Substitutions in a nanobody modelled against a DNA methyltransferase domain

The target is the DNA binding domain of 6-O-methylguanine DNA methyltransferase from Actinomycetes.

Target sequence: MGDHRRVRDVAEDYVEAVLDLVAQIPPGRASTYGVIAEAARERTGRGSARTVGRVMALYGSDVPWWRVVTASGAAAERVAGRALEALRAEGVPLTAHDPPRVDLREAGWEPGEETEPAQM

Starting nanobody, numbered sequentially along the chain: QVQLQESGGGLVQAGGSLRLSCTTSGRTSSIYFVSWFRQAPGEEREFVGAISRSSGSAYYADSVKGRFTISRDNAKNTFYLQMNSLKTEDTAVYYCAALVLEPIGGTFVPDVYWGQGTQVTVSS

Folding the sequences together gives this model.
Amino acid sequence: MGDHRRVRDVAEDYVEAVLDLVAQIPPGRASTYGVIAEAARERTGRGSARTVGRVMALYGSDVPWWRVVTASGAAAERVAGRALEALRAEGVPLTAHDPPRVDLREAGWEPGEETEPAQM
Amino acid sequence: QVQLQESGGGLVQAGGSLRLSCTTSGRTSSIYFVSWFRQAPGEEREFVGAISRSSGSAYYADSVKGRFTISRDNAKNTFYLQMNSLKTEDTAVYYCAALVLEPIGGTFVPDVYWGQGTQVTVSS
């Protein structure tokens, strides 16, 4: 009976790390489940692309979840239409695939990266 | 619900300048950023640039960097596109769009609202 409520408490520090990292992704850029997982592992000692996906599905409502894609640039299947429209509105370059994918060479972002072009 | 209305379009000589406005209304505190797009006849809508409502940081498509500047006035709920050194290739209908988070089913979901567009014509 109490096991449902305990799962949330045990994972709280990991959940916060993932959400904090996703919140840092700037508009016009995207990151991947794997990149977020590596950064979360540095903070908490654990993380995988699969567990990042689970955190996003359960707790990601208040972060820019549409900016997190697979290593191939694909948006999450359930929400792909809305995610792709939001990414397009941010000016993220998408490929000619069907469905479109994020061009991670142009728009990929990692935690700690400079998020603006060099100021002149 | 957010409504957007562009204004300031018109006819301008090549090399000239023009400033467009995007006035927003409704639930404007829910706007994350505003972007500008343009569409020439027979072409797909092209991203021009965007600005964060909260920070004022802006970024641009390569085709307009150095010539166009986006700014905002949060007190007036208005976003601006300053276009300098205009070329005939800049002739298009210009649209603003707002990316908004909507509270749907206990979660915030991105949605995009578009203005109706304003014509910019650059003559040689």

Every structure and outcome here is a computed prediction, and none has been confirmed by experiment.

The first variant makes the substitution T107→M in the nanobody's CDR3, where threonine only grazes target S61. From what the model says, T107→M likely enhances binding. Methionine packs against S61, although binder Y59 loses a hydrogen bond to the backbone of target G28. The longer, flexible side chain probably reaches this target loop more easily. The variant becomes the running best.

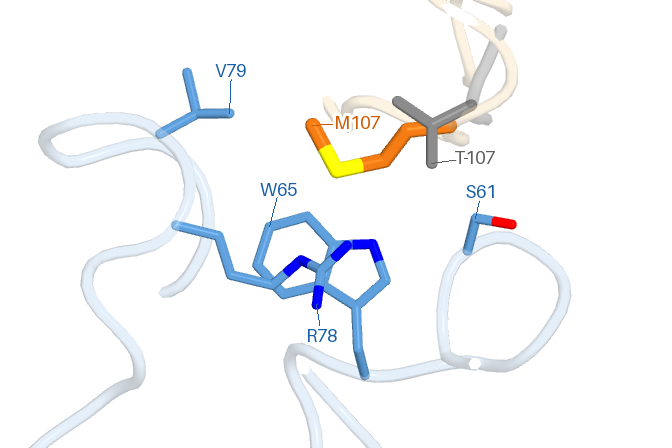
T107→M near target S61, W65, R78 and V79, with the old side chain in gray, the new one in orange and target residues in blue. The close-ups each come from a single predicted structure, whose polar contacts are dashed; the discussion ignores those that don't recur across predictions.

P110→G replaces a CDR3 proline that rests against target W65, W66, R82 and A86 and accepts a backbone hydrogen bond from R82. In terms of predicted binding, this is a large step backward from the running best. The model finds no reliable placement for the nanobody. Glycine removes the nonpolar ring and frees the backbone, so both packing and loop shape may suffer. Proline stays.

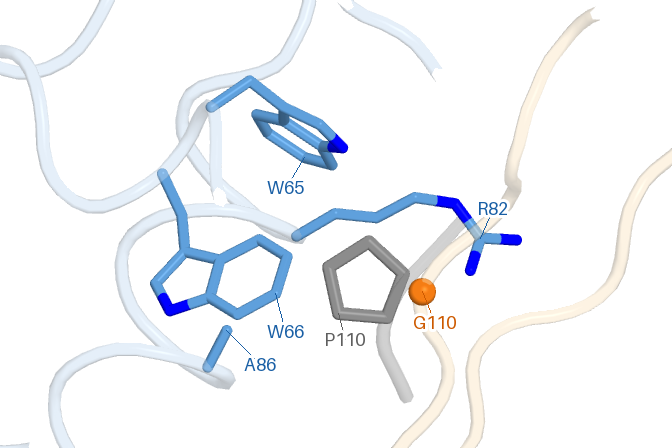
P110→G with target W65, W66, R82 and A86.

V109→I adds one carbon to a CDR3 side chain lying against target V79 and R82. Note that V109→I is expected to leave the complex about as stable as before. Isoleucine only brushes R82, and a close approach between two negative charges, binder D111 and target E85, disappears. The lost packing and the eased repulsion may offset each other. Valine is kept.

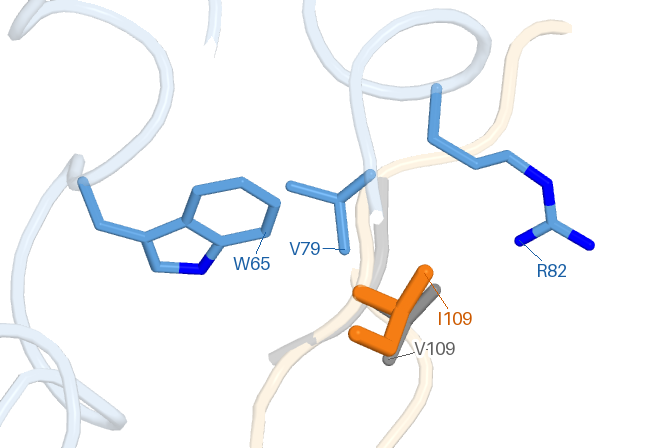
V109→I beside target W65, V79 and R82.

Y32→F/L101→F alters two loops. Y32 in CDR1 makes glancing contact with target R67 and E90, while L101 in CDR3 packs against target W66. From what the model says, the pair likely diminishes binding greatly. No dependable complex emerges, and neither substitution is kept. The missing hydroxyl could matter near the charged residues, or the new ring could crowd W66, but this variant cannot separate the two effects.

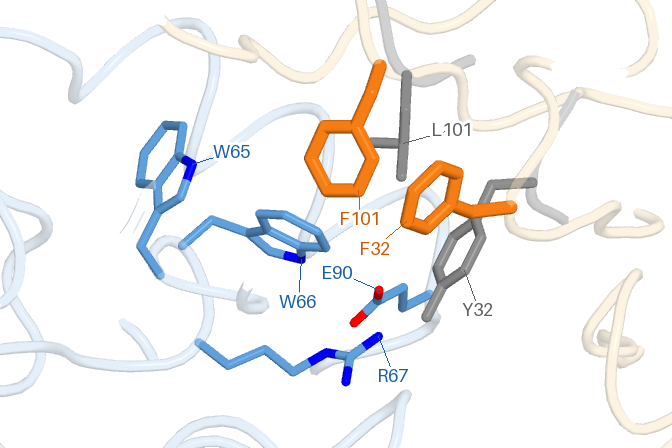
Y32→F/L101→F with target W65, W66, R67 and E90.

L99→R puts a positive charge in place of a CDR3 leucine that contacts target A86 and E90. For modelled binding, it is a major setback relative to the running best, and the nanobody has no well-defined position. Although target E85 and E90 offer opposite charges nearby, the space against this helix probably suits a compact nonpolar group better than a long one that must shed water to fit. Leucine remains.

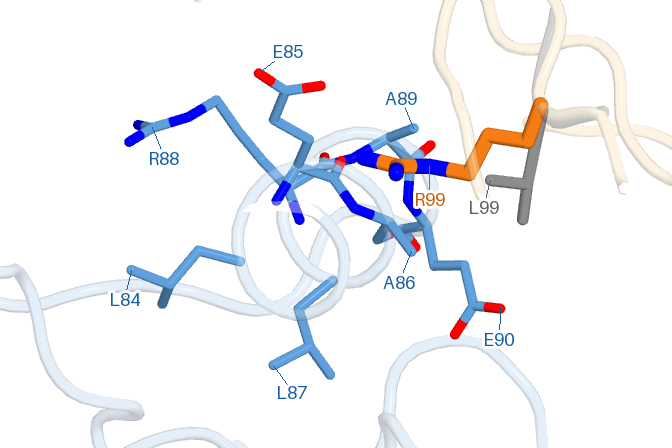
L99→R laid onto the earlier design's pose, along target residues L84 to E90.

F33→A/F108→L removes two aromatic rings. F33 in CDR1 lightly touches target P27 and E90. F108 in CDR3 packs against target D62, and its backbone forms hydrogen bonds with target S61 and W65. The pair is expected to strengthen the complex with the target. A33 has no persistent contact, while L108 packs against S61 and keeps the bond to W65. Smaller side chains may let the loops settle more comfortably, but the contacts do not clearly explain the gain, and neither substitution can be credited alone. Both join T107→M in the running best.

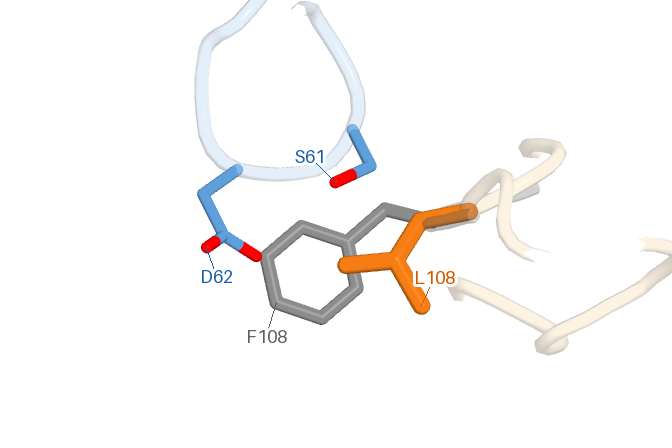
F108→L next to target S61 and D62.

P110→L exchanges the CDR3 proline, now packed against target W65, R82 and A86, for a larger nonpolar residue. According to the model, P110→L likely diminishes binding. Leucine contacts target W66 and A86 but lacks the backbone hydrogen bond to R82, and binder L99 shifts from target A86 to A89. The penalty is milder than with glycine, which suggests that nonpolar bulk does part of proline's job while its ring shape does the rest. Proline is retained.

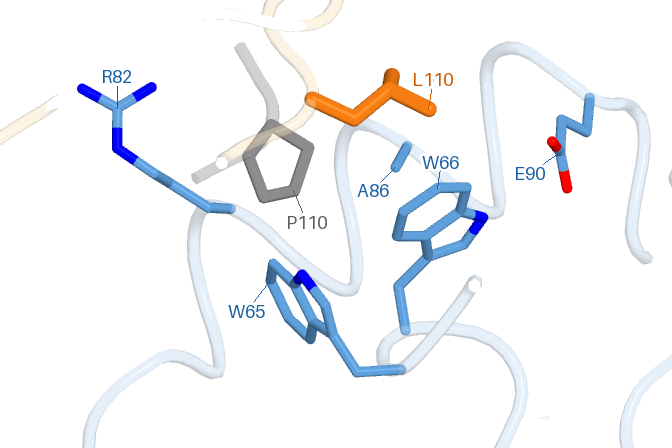
P110→L among target W65, W66, R82, A86 and E90.

S35→G removes a CDR1 side chain that forms a hydrogen bond with the backbone of target A89. In terms of predicted binding, the variant falls far behind the running best. The model cannot dock it with any certainty. A short hydrogen-bonding side chain aimed at the target's backbone allows little play, so serine may help fix the nanobody's position along the helix. Serine stays.

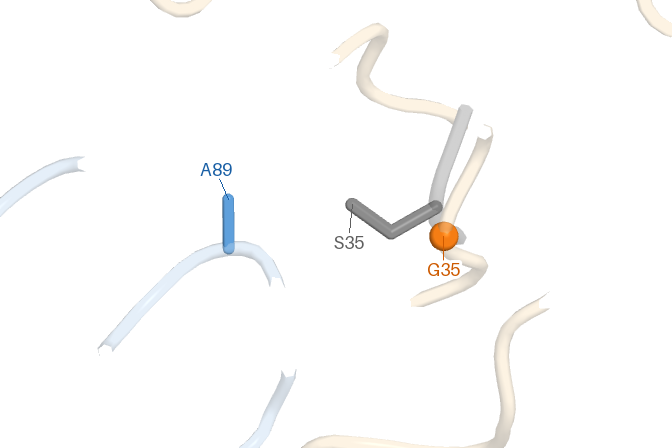
S35→G opposite target A89.

V112→D introduces an acid where a CDR3 valine lies against target E85 and A89. Note that V112→D is expected to weaken the complex severely. No trustworthy arrangement of the two proteins results. Aspartate would give up nonpolar packing and bring a negative charge close to E85, and either could account for the loss. The substitution is dropped.

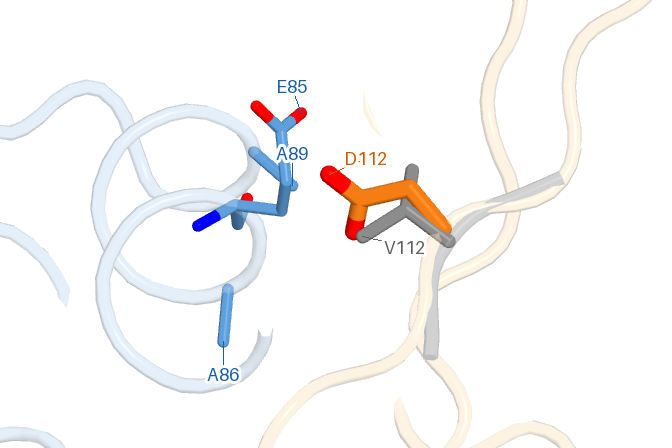
V112→D superimposed on the earlier design's pose, with target E85, A86 and A89.

Y59→A shortens a CDR2 tyrosine that packs against target P27, G28, E90 and P117 and forms a hydrogen bond with the E90 backbone. From what the model says, Y59→A likely diminishes binding sharply, leaving the binding geometry unresolved. Tyrosine bridges several stretches of the target chain, and its flat ring is a good partner for proline. A methyl group presumably cannot cover that surface. The running best is unchanged.

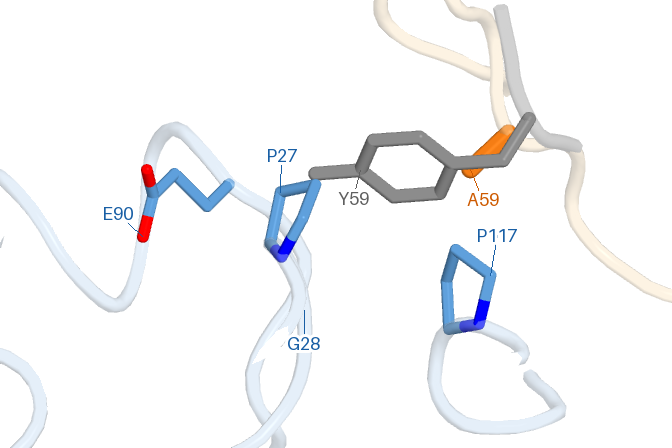
Y59→A placed on the earlier design's pose, with target P27, G28, E90 and P117.

Y59→F/P110→A removes both the CDR2 hydroxyl directed at the backbone of target E90 and the CDR3 ring that meets target W65, R82 and A86. In computed binding, this is a long step back from the running best, with no credible docking. The result fits a need for the hydroxyl, but position 110 is sensitive on its own, so the cost of Y59→F remains unknown. Neither substitution is carried forward.

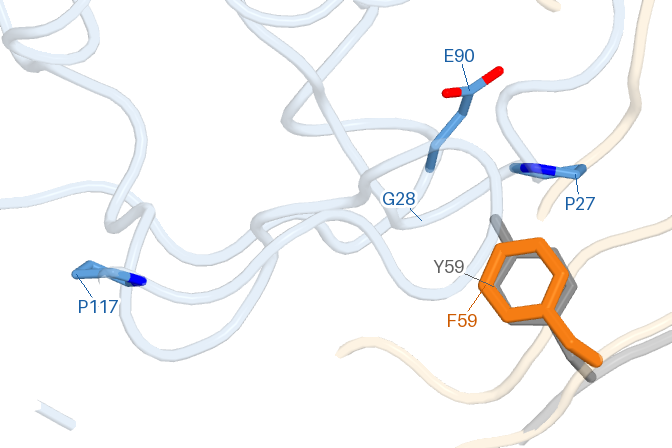
Y59→F near target P27, G28, E90 and P117.

Y59→I offers a branched aliphatic side chain where tyrosine spans target P27, G28, E90 and P117. It is expected to weaken the complex substantially, and again the model settles on no clear binding mode. Nonpolar character alone appears insufficient here, since isoleucine lacks tyrosine's reach, flat face and hydroxyl. Tyrosine is kept.

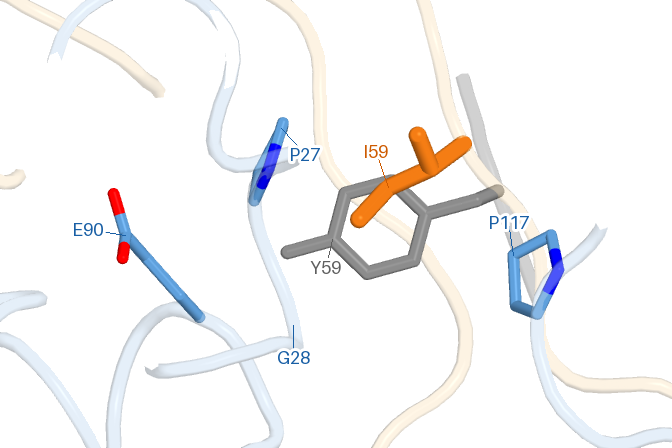
Y59→I beside target P27, G28, E90 and P117.

D111→W places a large aromatic residue at a CDR3 position where aspartate just skims target R82. From what the model says, D111→W likely has little or no effect on binding. Tryptophan packs against R82, so the site seems to have room for bulk, but the added contact brings no evident benefit. The running best keeps aspartate.

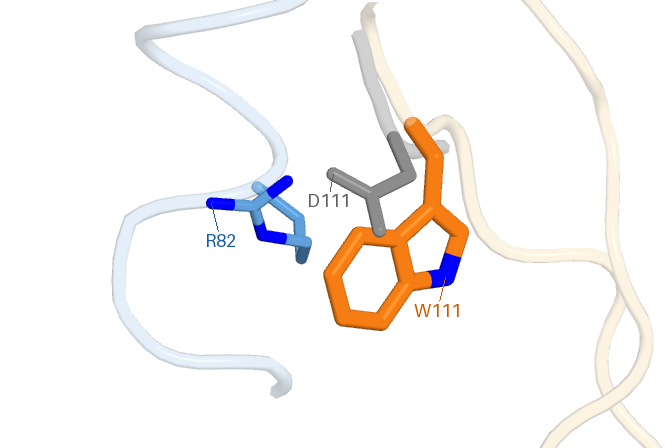
D111→W with target R82.

D111→S replaces the same aspartate, loosely touching target R82, with a small neutral polar residue. In terms of predicted binding, D111→S is a large improvement over the running best. Serine forms a hydrogen bond with R82. Losing a negative charge near target E85 may help, but tryptophan also removes that charge without a gain, so the hydrogen bond or the small size is the likelier explanation. This variant becomes the running best.

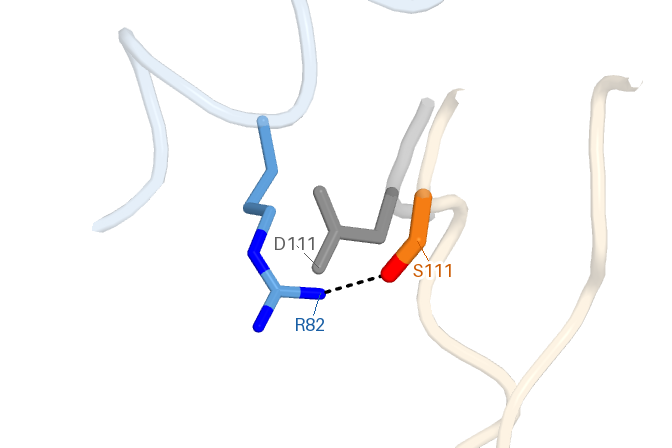
D111→S with target R82.

S35→G/S57→R removes the CDR1 hydroxyl that bonds to the backbone of target A89 and lengthens a CDR2 residue with no lasting target contact. Note that the pair is expected to weaken the complex greatly. G35 has no stable partner, and R57 only grazes target E116. Binder Y59 also loses its hydrogen bond to the backbone of target G28, present again in the running best, and binder M107 loses its packing against target S61. Since S35→G is very costly alone, it probably explains much of the loss, and arginine does not rescue it. Both are discarded.

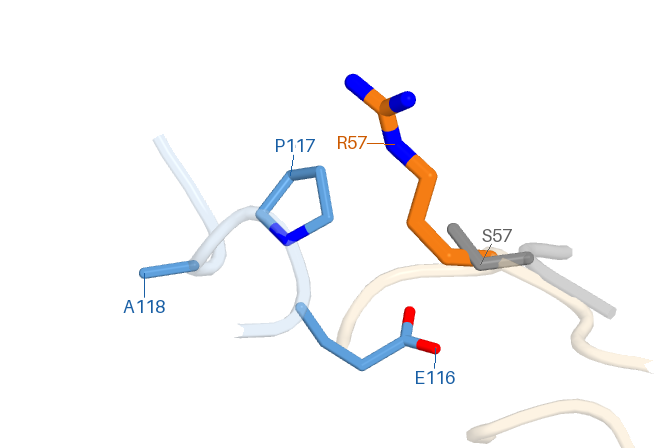
S57→R near target E116, P117 and A118.

The best design overall carries F33→A/T107→M/F108→L/D111→S. It is predicted to bind far better than the starting nanobody, and its interface is modelled with confidence.

Final sequence: QVQLQESGGGLVQAGGSLRLSCTTSGRTSSIYAVSWFRQAPGEEREFVGAISRSSGSAYYADSVKGRFTISRDNAKNTFYLQMNSLKTEDTAVYYCAALVLEPIGGMLVPSVYWGQGTQVTVSS

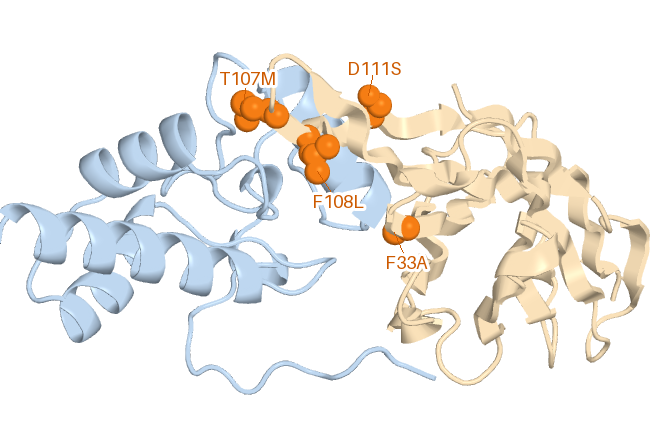
The final complex, with the target in pale blue, the nanobody in pale orange and the side chains that differ from the start as orange spheres.

Against this target, the predictions favor a binder that lays compact nonpolar CDR3 side chains on the helical surface. Binder P110 sits against target W65, W66 and A86, L99 against A86 and E90, V112 against E85 and A89, and L101 against W66. The binder's framework residues F37 and F47 extend this packing over target A89 to G91. Two other binder residues anchor the interface through hydrogen bonds to the target backbone: serine at 35 reaches A89, and tyrosine at 59 reaches G28 and E90 while covering P27.

Around that core, the predictions favor a long, flexible methionine at binder position 107, a small serine at 111 that can bond to target R82, and alanine at 33 together with leucine at 108. Extra bulk at 109 or 111 offers no computed advantage. The changes to avoid, according to the model, are replacing binder P110 or Y59, removing the S35 side chain, putting arginine at 99 or aspartate at 112, and placing phenylalanine at both 32 and 101.